The starting design is a 64-residue minibinder that lays its third helix across an aromatic patch of a putative thymidylate synthase, with loops on either side adding contacts. Every effect described here rests on a computed assessment of a predicted structure, so neither structures nor outcomes are measured.

Target: AYEISVDEIAEGWLKLVEKIMSDGREIRDERGSLTREVMNTVVTIKNPLGRSGDFYHLPARSLINIRVPEGYFWSGEKLEKYSEQFLSDDRKGFVYTYGNRLRAHFGVDQVDRAIERLKNCKESRRATMVTWDPKIDTESDEVPCMILVDFKVREGRLFTTALWRSHDIYGAWFPNAVGLAYLADHVASEVGVEVGHITIHSISAHIYEVNFKEAKEVIKNG

Starting binder: MDFKEKIKNFNSLDLEEKEEAKEAAVKFFMEKGMTEEEAKEKVDDIVMQHYIDDGQALKSFLKQ

The predicted pose of the binder on its target:
Amino acid sequence: AYEISVDEIAEGWLKLVEKIMSDGREIRDERGSLTREVMNTVVTIKNPLGRSGDFYHLPARSLINIRVPEGYFWSGEKLEKYSEQFLSDDRKGFVYTYGNRLRAHFGVDQVDRAIERLKNCKESRRATMVTWDPKIDTESDEVPCMILVDFKVREGRLFTTALWRSHDIYGAWFPNAVGLAYLADHVASEVGVEVGHITIHSISAHIYEVNFKEAKEVIKNG
Amino acid sequence: MDFKEKIKNFNSLDLEEKEEAKEAAVKFFMEKGMTEEEAKEKVDDIVMQHYIDDGQALKSFLKQ
Repeated sequence: AYEISVDEIAEGWLKLVEKIMSDGREIRDERGSLTREVMNTVVTIKNPLGRSGDFYHLPARSLINIRVPEGYFWSGEKLEKYSEQFLSDDRKGFVYTYGNRLRAHFGVDQVDRAIERLKNCKESRRATMVTWDPKIDTESDEVPCMILVDFKVREGRLFTTALWRSHDIYGAWFPNAVGLAYLADHVASEVGVEVGHITIHSISAHIYEVNFKEAKEVIKNG
Repeated sequence: MDFKEKIKNFNSLDLEEKEEAKEAAVKFFMEKGMTEEEAKEKVDDIVMQHYIDDGQALKSFLKQ
């Protein structure tokens, strides 16, 4: 297990990459690909919208404050596009998207339901959303990695916790943290509170072998 | 390995293989009638989902 608190998303990502590359155990995934893995990483991000609290002015430069290797997939535009998908019910022909699972798949809009609960009772302990569908996902090879998102409002701030059963730290954690921050900002705005901490729990936090060189570069330059 | 197989294992490909797979996928969609811009955007969506889904996405998308 590995638990840290950091100020901003980029710091959390760098520490996770460093931890996995230094202390991760080698294990092959279901397809035979080698990874390094740390089980049960918990990262709390205290200022997920940045120090100013102005997420909409989170510049591409703050994403660049981490030196990423050439060919890193997640540009500012791709991060924004993915973050919008968190709130969209459009499945885009995929087996699932998180937005579709959260807002349409189960026949309920869980985002709106969570907002209503928090509007009705700020202290509610019941504003929880799930993406995992036991009727289909227990027998599928293509299943959600983010399983659960939970909200709590305390002292006028929205605290968000999300659980990933499986998390590609190099390739996906950073955009997932940004997307989760977009979701949290939406919920907080609708409820009329500020965004508080975001906590990401990754049960299998891993980096694929083909990314080991780039991960070492990120650590060295970070 | 054809581009569909490479896309299924995208998270396991090195940078050169990733670029080759993306280029092949763009060509595939252009041959189906998309503009280059449309095809590139489609491939970005596919690649995005593969990263997010820990390399498990798109079986239905690629069954064609």

Each trial edits the parent, the best binder so far.

## Trial 1

Problem: With methionine in place of Asn11 and arginine in place of Asp53, does the binder hold on more tightly?

Solution: Seemingly not; its predicted grip stays similar, and the parent stays. Loop position 11 stops resting on target Tyr208, while position 53, on helix 3, loses its hydrogen bond to target Tyr96. Removing a negative charge near target Glu142 may compensate.

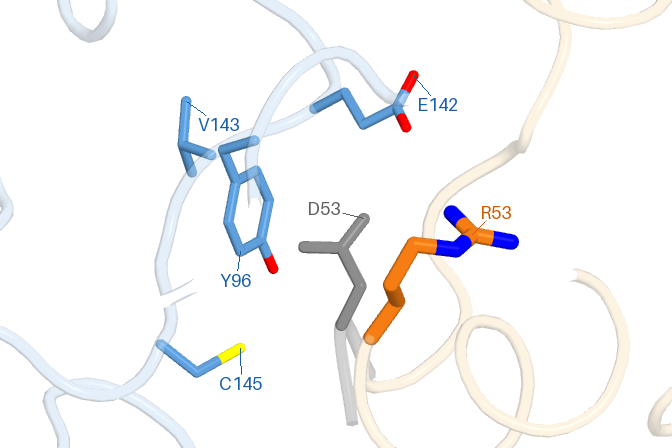
Arginine in place of Asp53 (old side chain gray, new orange), with target Tyr96, Glu142 and Cys145 in blue. Here and below, any dashes link polar atoms that lie close in one sampled model; the description keeps to bonds found in a majority of the models.

## Trial 2

Problem: Is leucine in place of Asn11 expected to enhance or reduce affinity?

Solution: It is expected to enhance it slightly, and is carried forward. Both residues lie against target Tyr208, but nonpolar leucine probably suits the ring better.

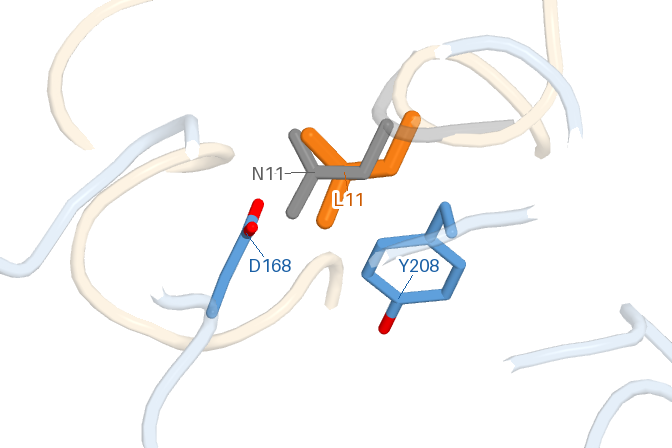
Leucine in place of Asn11, with target Asp168 and Tyr208.

## Trial 3

Problem: Might isoleucine in place of Gln49 and aspartate in place of Gln56 make a weaker binder?

Solution: Yes, far weaker in the prediction, with no reliable placement on the target. The glutamines, in helix 3 and the following loop, hydrogen-bond to the target backbone at Tyr96 and Val143. Neither replacement side chain can donate such a bond, which may matter.

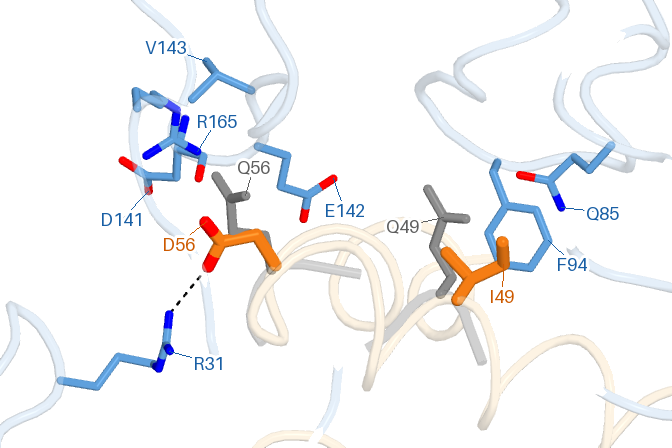
Isoleucine in place of Gln49 and aspartate in place of Gln56, with target Phe94, Glu142 and Val143.

## Trial 4

Problem: Do phenylalanine in place of Asp45 and lysine in place of Ile52 give better affinity than the parent has?

Solution: No, poorer predicted affinity. On helix 3, Phe45 forfeits salt bridges to target Lys81 and Lys92. Lys52 leaves target Trp74 and hydrogen-bonds to Tyr96, placing a charge among aromatic rings. Either edit could be responsible.

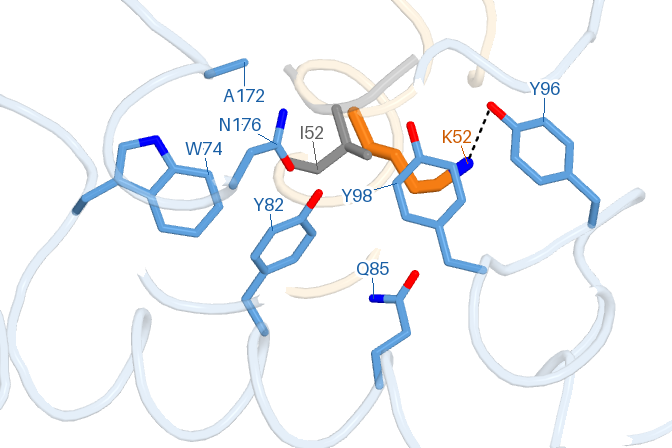
Lysine in place of Ile52, with target Trp74, Tyr82, Tyr96 and Tyr98.

## Trial 5

Problem: Do glutamate in place of Gln56 and leucine in place of Ala57 tighten the binder's hold?

Solution: Seemingly not; the modelled hold is similar. In this loop, Glu56 trades a hydrogen bond to target Val143 for a salt bridge to Arg31, but also approaches the target's acidic Glu30. Position 57 only grazes target Glu142 either way.

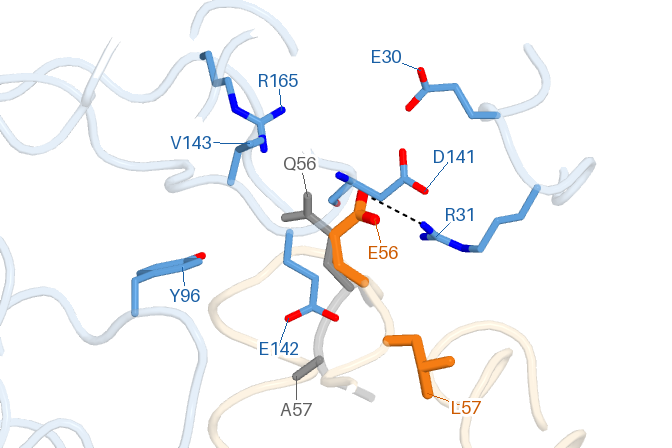
Glutamate in place of Gln56 and leucine in place of Ala57, with target Glu30, Arg31 and Glu142.

## Trial 6

Problem: Should glutamate in place of Leu15 and isoleucine in place of Met48 raise or lower affinity?

Solution: They are expected to lower it. Position 15, on helix 2, exchanges contact with target Gly71 for a like charge near Glu214. Ile48, on helix 3, keeps methionine's partners, though its branched shape may fit less well.

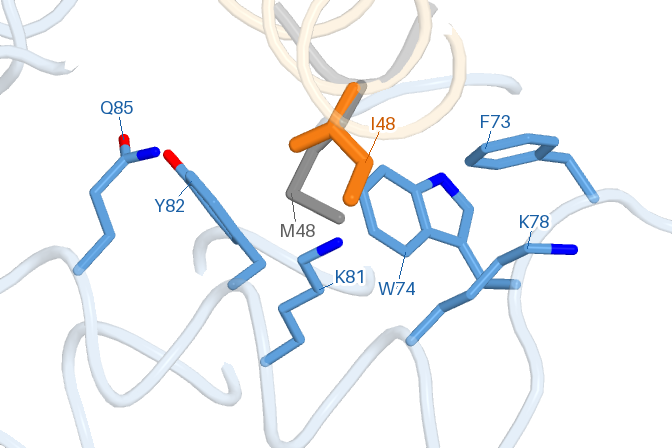
Isoleucine in place of Met48, with target Phe73, Trp74, Lys81 and Tyr82.

## Trial 7

Problem: Would serine in place of Asp14 and arginine in place of Ile52 weaken the binder?

Solution: No, it is predicted to be slightly stronger, and both edits are kept. Arg52 gives up target Trp74 but hydrogen-bonds to Gln85, while its backbone bonds to target Tyr96, Tyr98 and Cys145. Loop position 14 still just brushes target Val210. The new bonds may explain the gain, though neither edit is tested alone.

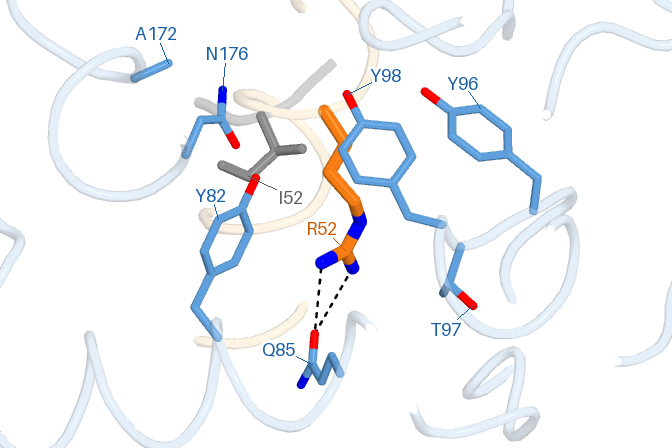
Arginine in place of Ile52, with target Tyr82, Gln85, Tyr96 and Tyr98.

## Trial 8

Problem: Do tyrosine in place of Leu15 and glutamine in place of Arg52 improve on the parent's affinity?

Solution: No, computed affinity is about equal. Tyr15 meets target Gly71 as leucine does, and Gln52 preserves arginine's hydrogen bonds, adding one to the backbone of target Tyr98.

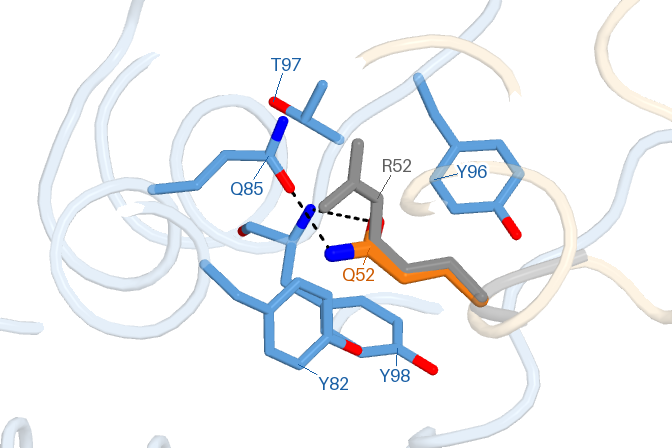
Glutamine in place of Arg52, with target Gln85, Tyr96 and Tyr98.

## Trial 9

Problem: Does glutamine in place of Arg52, alone, give a tighter grip?

Solution: Seemingly not; the predicted grip is similar, so arginine stays. Glutamine still bonds to target Gln85 and sits against Tyr82 and Tyr98, suggesting that a positive charge is unnecessary here.

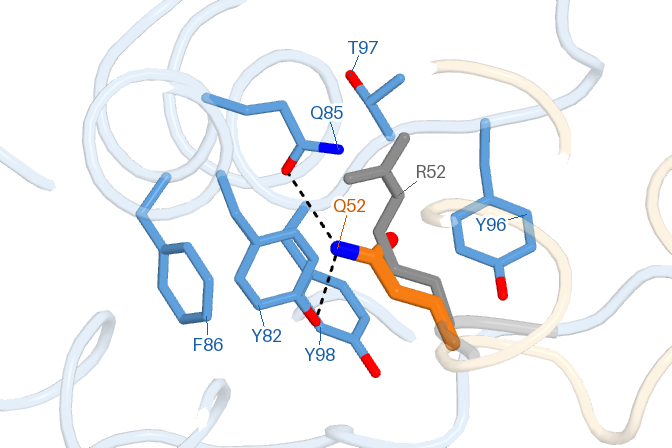
Glutamine in place of Arg52, with target Tyr82, Gln85 and Tyr98.

## Trial 10

Problem: Are tryptophan in place of Val47 and leucine in place of Asp53 likely to enhance or reduce affinity?

Solution: They are expected to reduce it greatly, and no dependable bound arrangement emerges. In the parent's helix 3, Val47 touches target Phe73 and Asp53 hydrogen-bonds to target Tyr96 and Val143. Added bulk, lost bonds or both could be the cause.

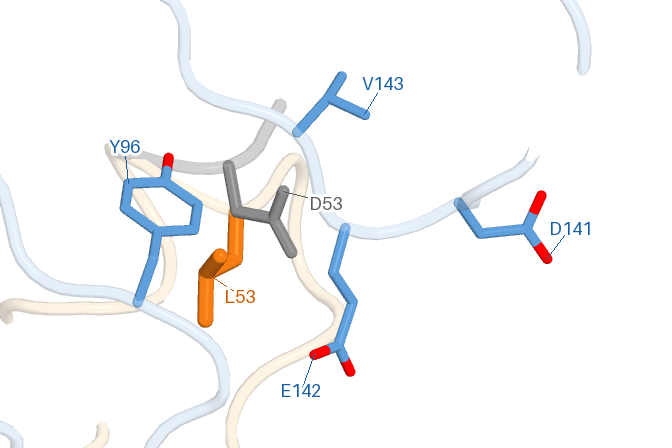
Leucine in place of Asp53, with target Tyr96, Glu142 and Val143.

## Trial 11

Problem: Might isoleucine in place of Met48 and serine in place of Arg52 make binding weaker?

Solution: Yes, weaker as modelled. Ile48 retains target Phe73 and Tyr82 but loses Trp74, Lys78 and Lys81. Ser52 no longer bonds to target Gln85. Both side chains may lack the necessary reach.

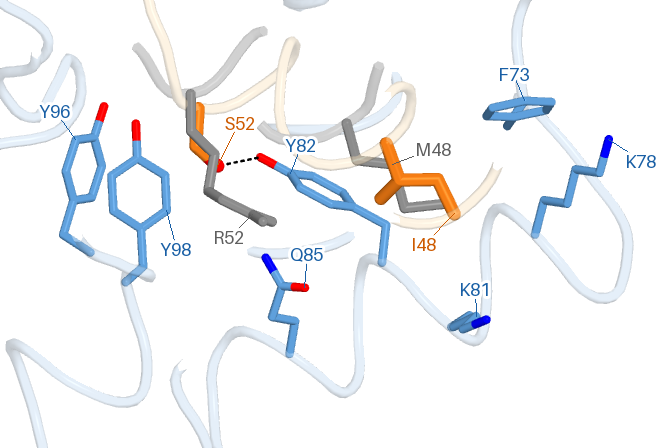
Isoleucine in place of Met48 and serine in place of Arg52, with target Phe73, Tyr82 and Gln85.

## Trial 12

Problem: Do methionine in place of Val47 and valine in place of Arg52 give better affinity than the parent has?

Solution: No, predicted affinity is poorer. Met47 keeps contact with target Phe73. Val52 nestles against target Trp74 and Tyr82 but makes none of arginine's hydrogen bonds, a plausible though unproven cause.

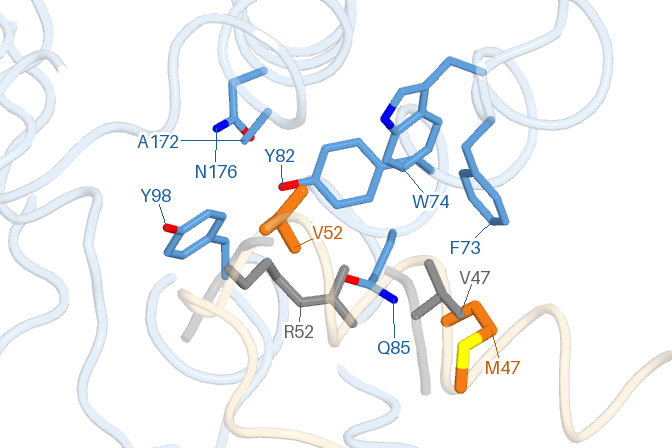
Methionine in place of Val47 and valine in place of Arg52, with target Phe73, Trp74 and Tyr82.

## Trial 13

Problem: With isoleucine in place of Asp53, does the binder hold on more tightly?

Solution: Seemingly not; its computed grip loosens. Isoleucine still touches target Tyr96, but the hydrogen bonds to that residue and Val143 disappear. They appear to be worth the cost of an acid near target Glu142, although trial 1 shows that aspartate is not indispensable.

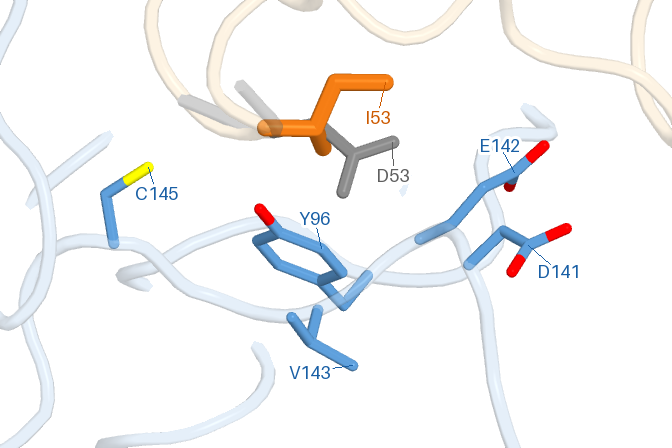
Isoleucine in place of Asp53, with target Tyr96, Glu142 and Val143.

## Trial 14

Problem: Should asparagine in place of Leu11 and tyrosine in place of Gly55 enhance or reduce affinity?

Solution: A large reduction is expected, and the binder cannot be placed with confidence. In the parent, Leu11 rests on target Tyr208 and Gly55 skims target Arg31. The first edit merely undoes a slight gain, so suspicion falls on Tyr55, whose loop may need glycine's small size or flexibility.

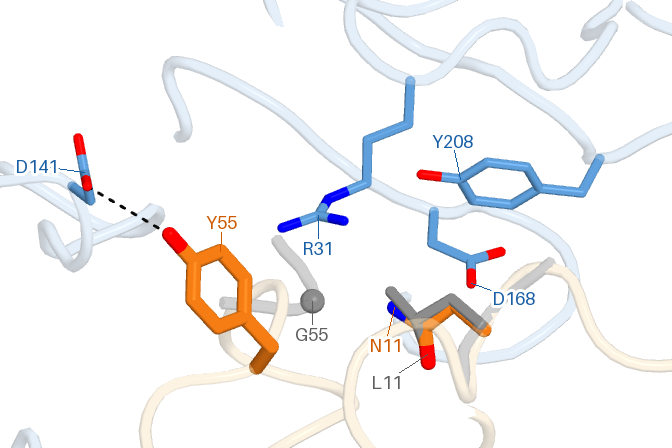
Asparagine in place of Leu11 and tyrosine in place of Gly55, with target Arg31 and Tyr208.

## Trial 15

Problem: Would glutamine in place of Asp54 make a weaker binder?

Solution: Yes, it is predicted to be weaker. This loop aspartate forms a salt bridge with target Arg165 and hydrogen bonds with Ser166 and Arg31. Glutamine loses these and bonds to target His206 instead, so a short acid seems the better fit.

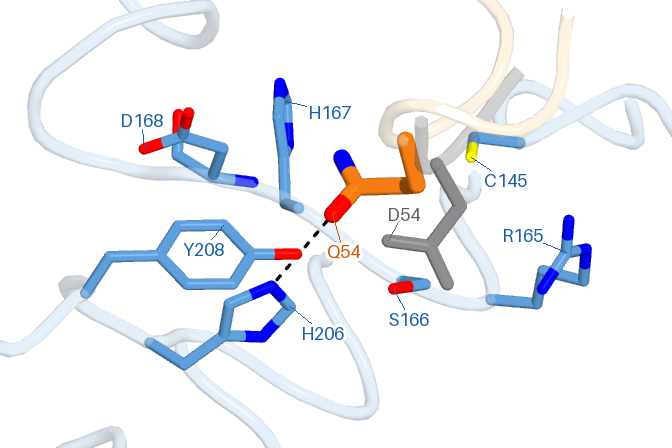
Glutamine in place of Asp54, with target Arg165, Ser166 and His206.

## Trial 16

Problem: Do valine in place of Ser12 and glutamine in place of Arg52 improve on the parent's affinity?

Solution: Yes, predicted affinity is better, and both are carried forward. Loop residue Val12 replaces a hydrogen bond to target Ser33 with nonpolar contact and still meets Tyr208. Gln52 keeps the bond to target Gln85. Since glutamine alone changes little in trial 9, valine probably supplies the gain, by itself or in concert with it.

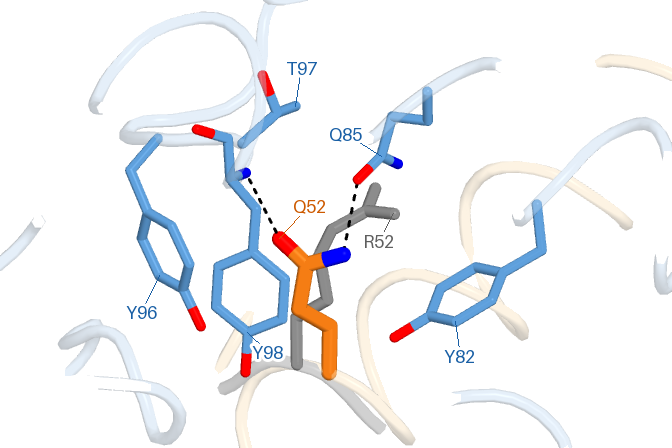
Glutamine in place of Arg52, with target Gln85, Tyr96 and Tyr98.

## Trial 17

Problem: Do tyrosine in place of Ser60 and valine in place of Phe61 tighten the binder's grip?

Solution: Seemingly not; the modelled grip loosens. On helix 4, Tyr60 loses serine's hydrogen bonds to target Glu142 and takes over phenylalanine's spot against target Gly93 and Phe94. Val61 finds no lasting partner, so two anchors apparently become one.

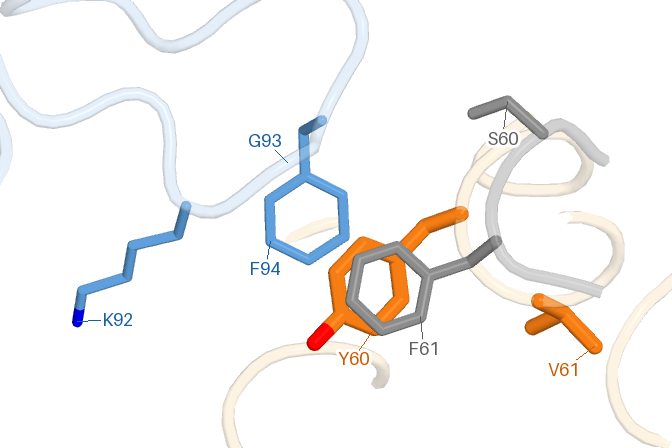
Tyrosine in place of Ser60 and valine in place of Phe61, with the old binder overlaid on the new pose beside target Gly93 and Phe94.

## What the predictions favor

The best design comes from trial 16 and carries Leu11, Val12, Ser14 and Gln52. It is predicted to bind far better than the start, with moderate confidence in its interface.

Final binder: MDFKEKIKNFLVLSLEEKEEAKEAAVKFFMEKGMTEEEAKEKVDDIVMQHYQDDGQALKSFLKQ

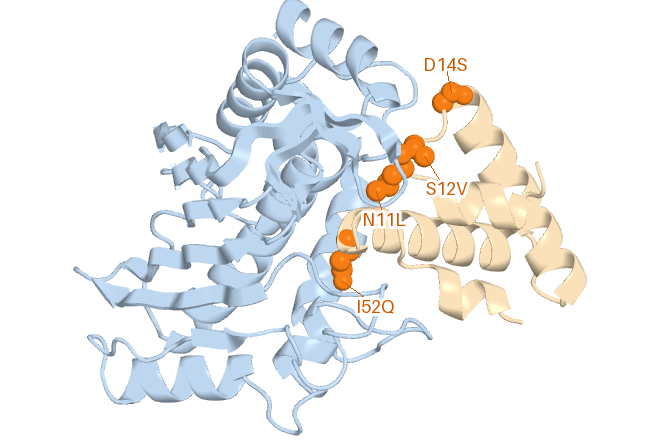
The final complex, with the target pale blue, the binder pale orange and side chains that differ from the start as orange spheres.

Helix 3 carries much of the modelled interface. Binder Val47, Met48 and Tyr51 cover the aromatic patch around target Phe73, while binder Glu41 and Asp45 pair with target lysines. Binder Gln49 bonds to the target backbone, and binder Ser60 and Phe61 anchor helix 4.

The predictions favor leucine at binder position 11 and valine at 12, both against target Tyr208. They also favor glutamine or arginine at 52, able to bond to target Gln85, and aspartates at 53 and 54.

Single edits argue against isoleucine at 53 and glutamine at 54. Paired edits, where the cause is less certain, warn against isoleucine at 48, lysine, serine or valine at 52, a bulky residue at 55, and giving up the polar contacts at 45, 49 and 60.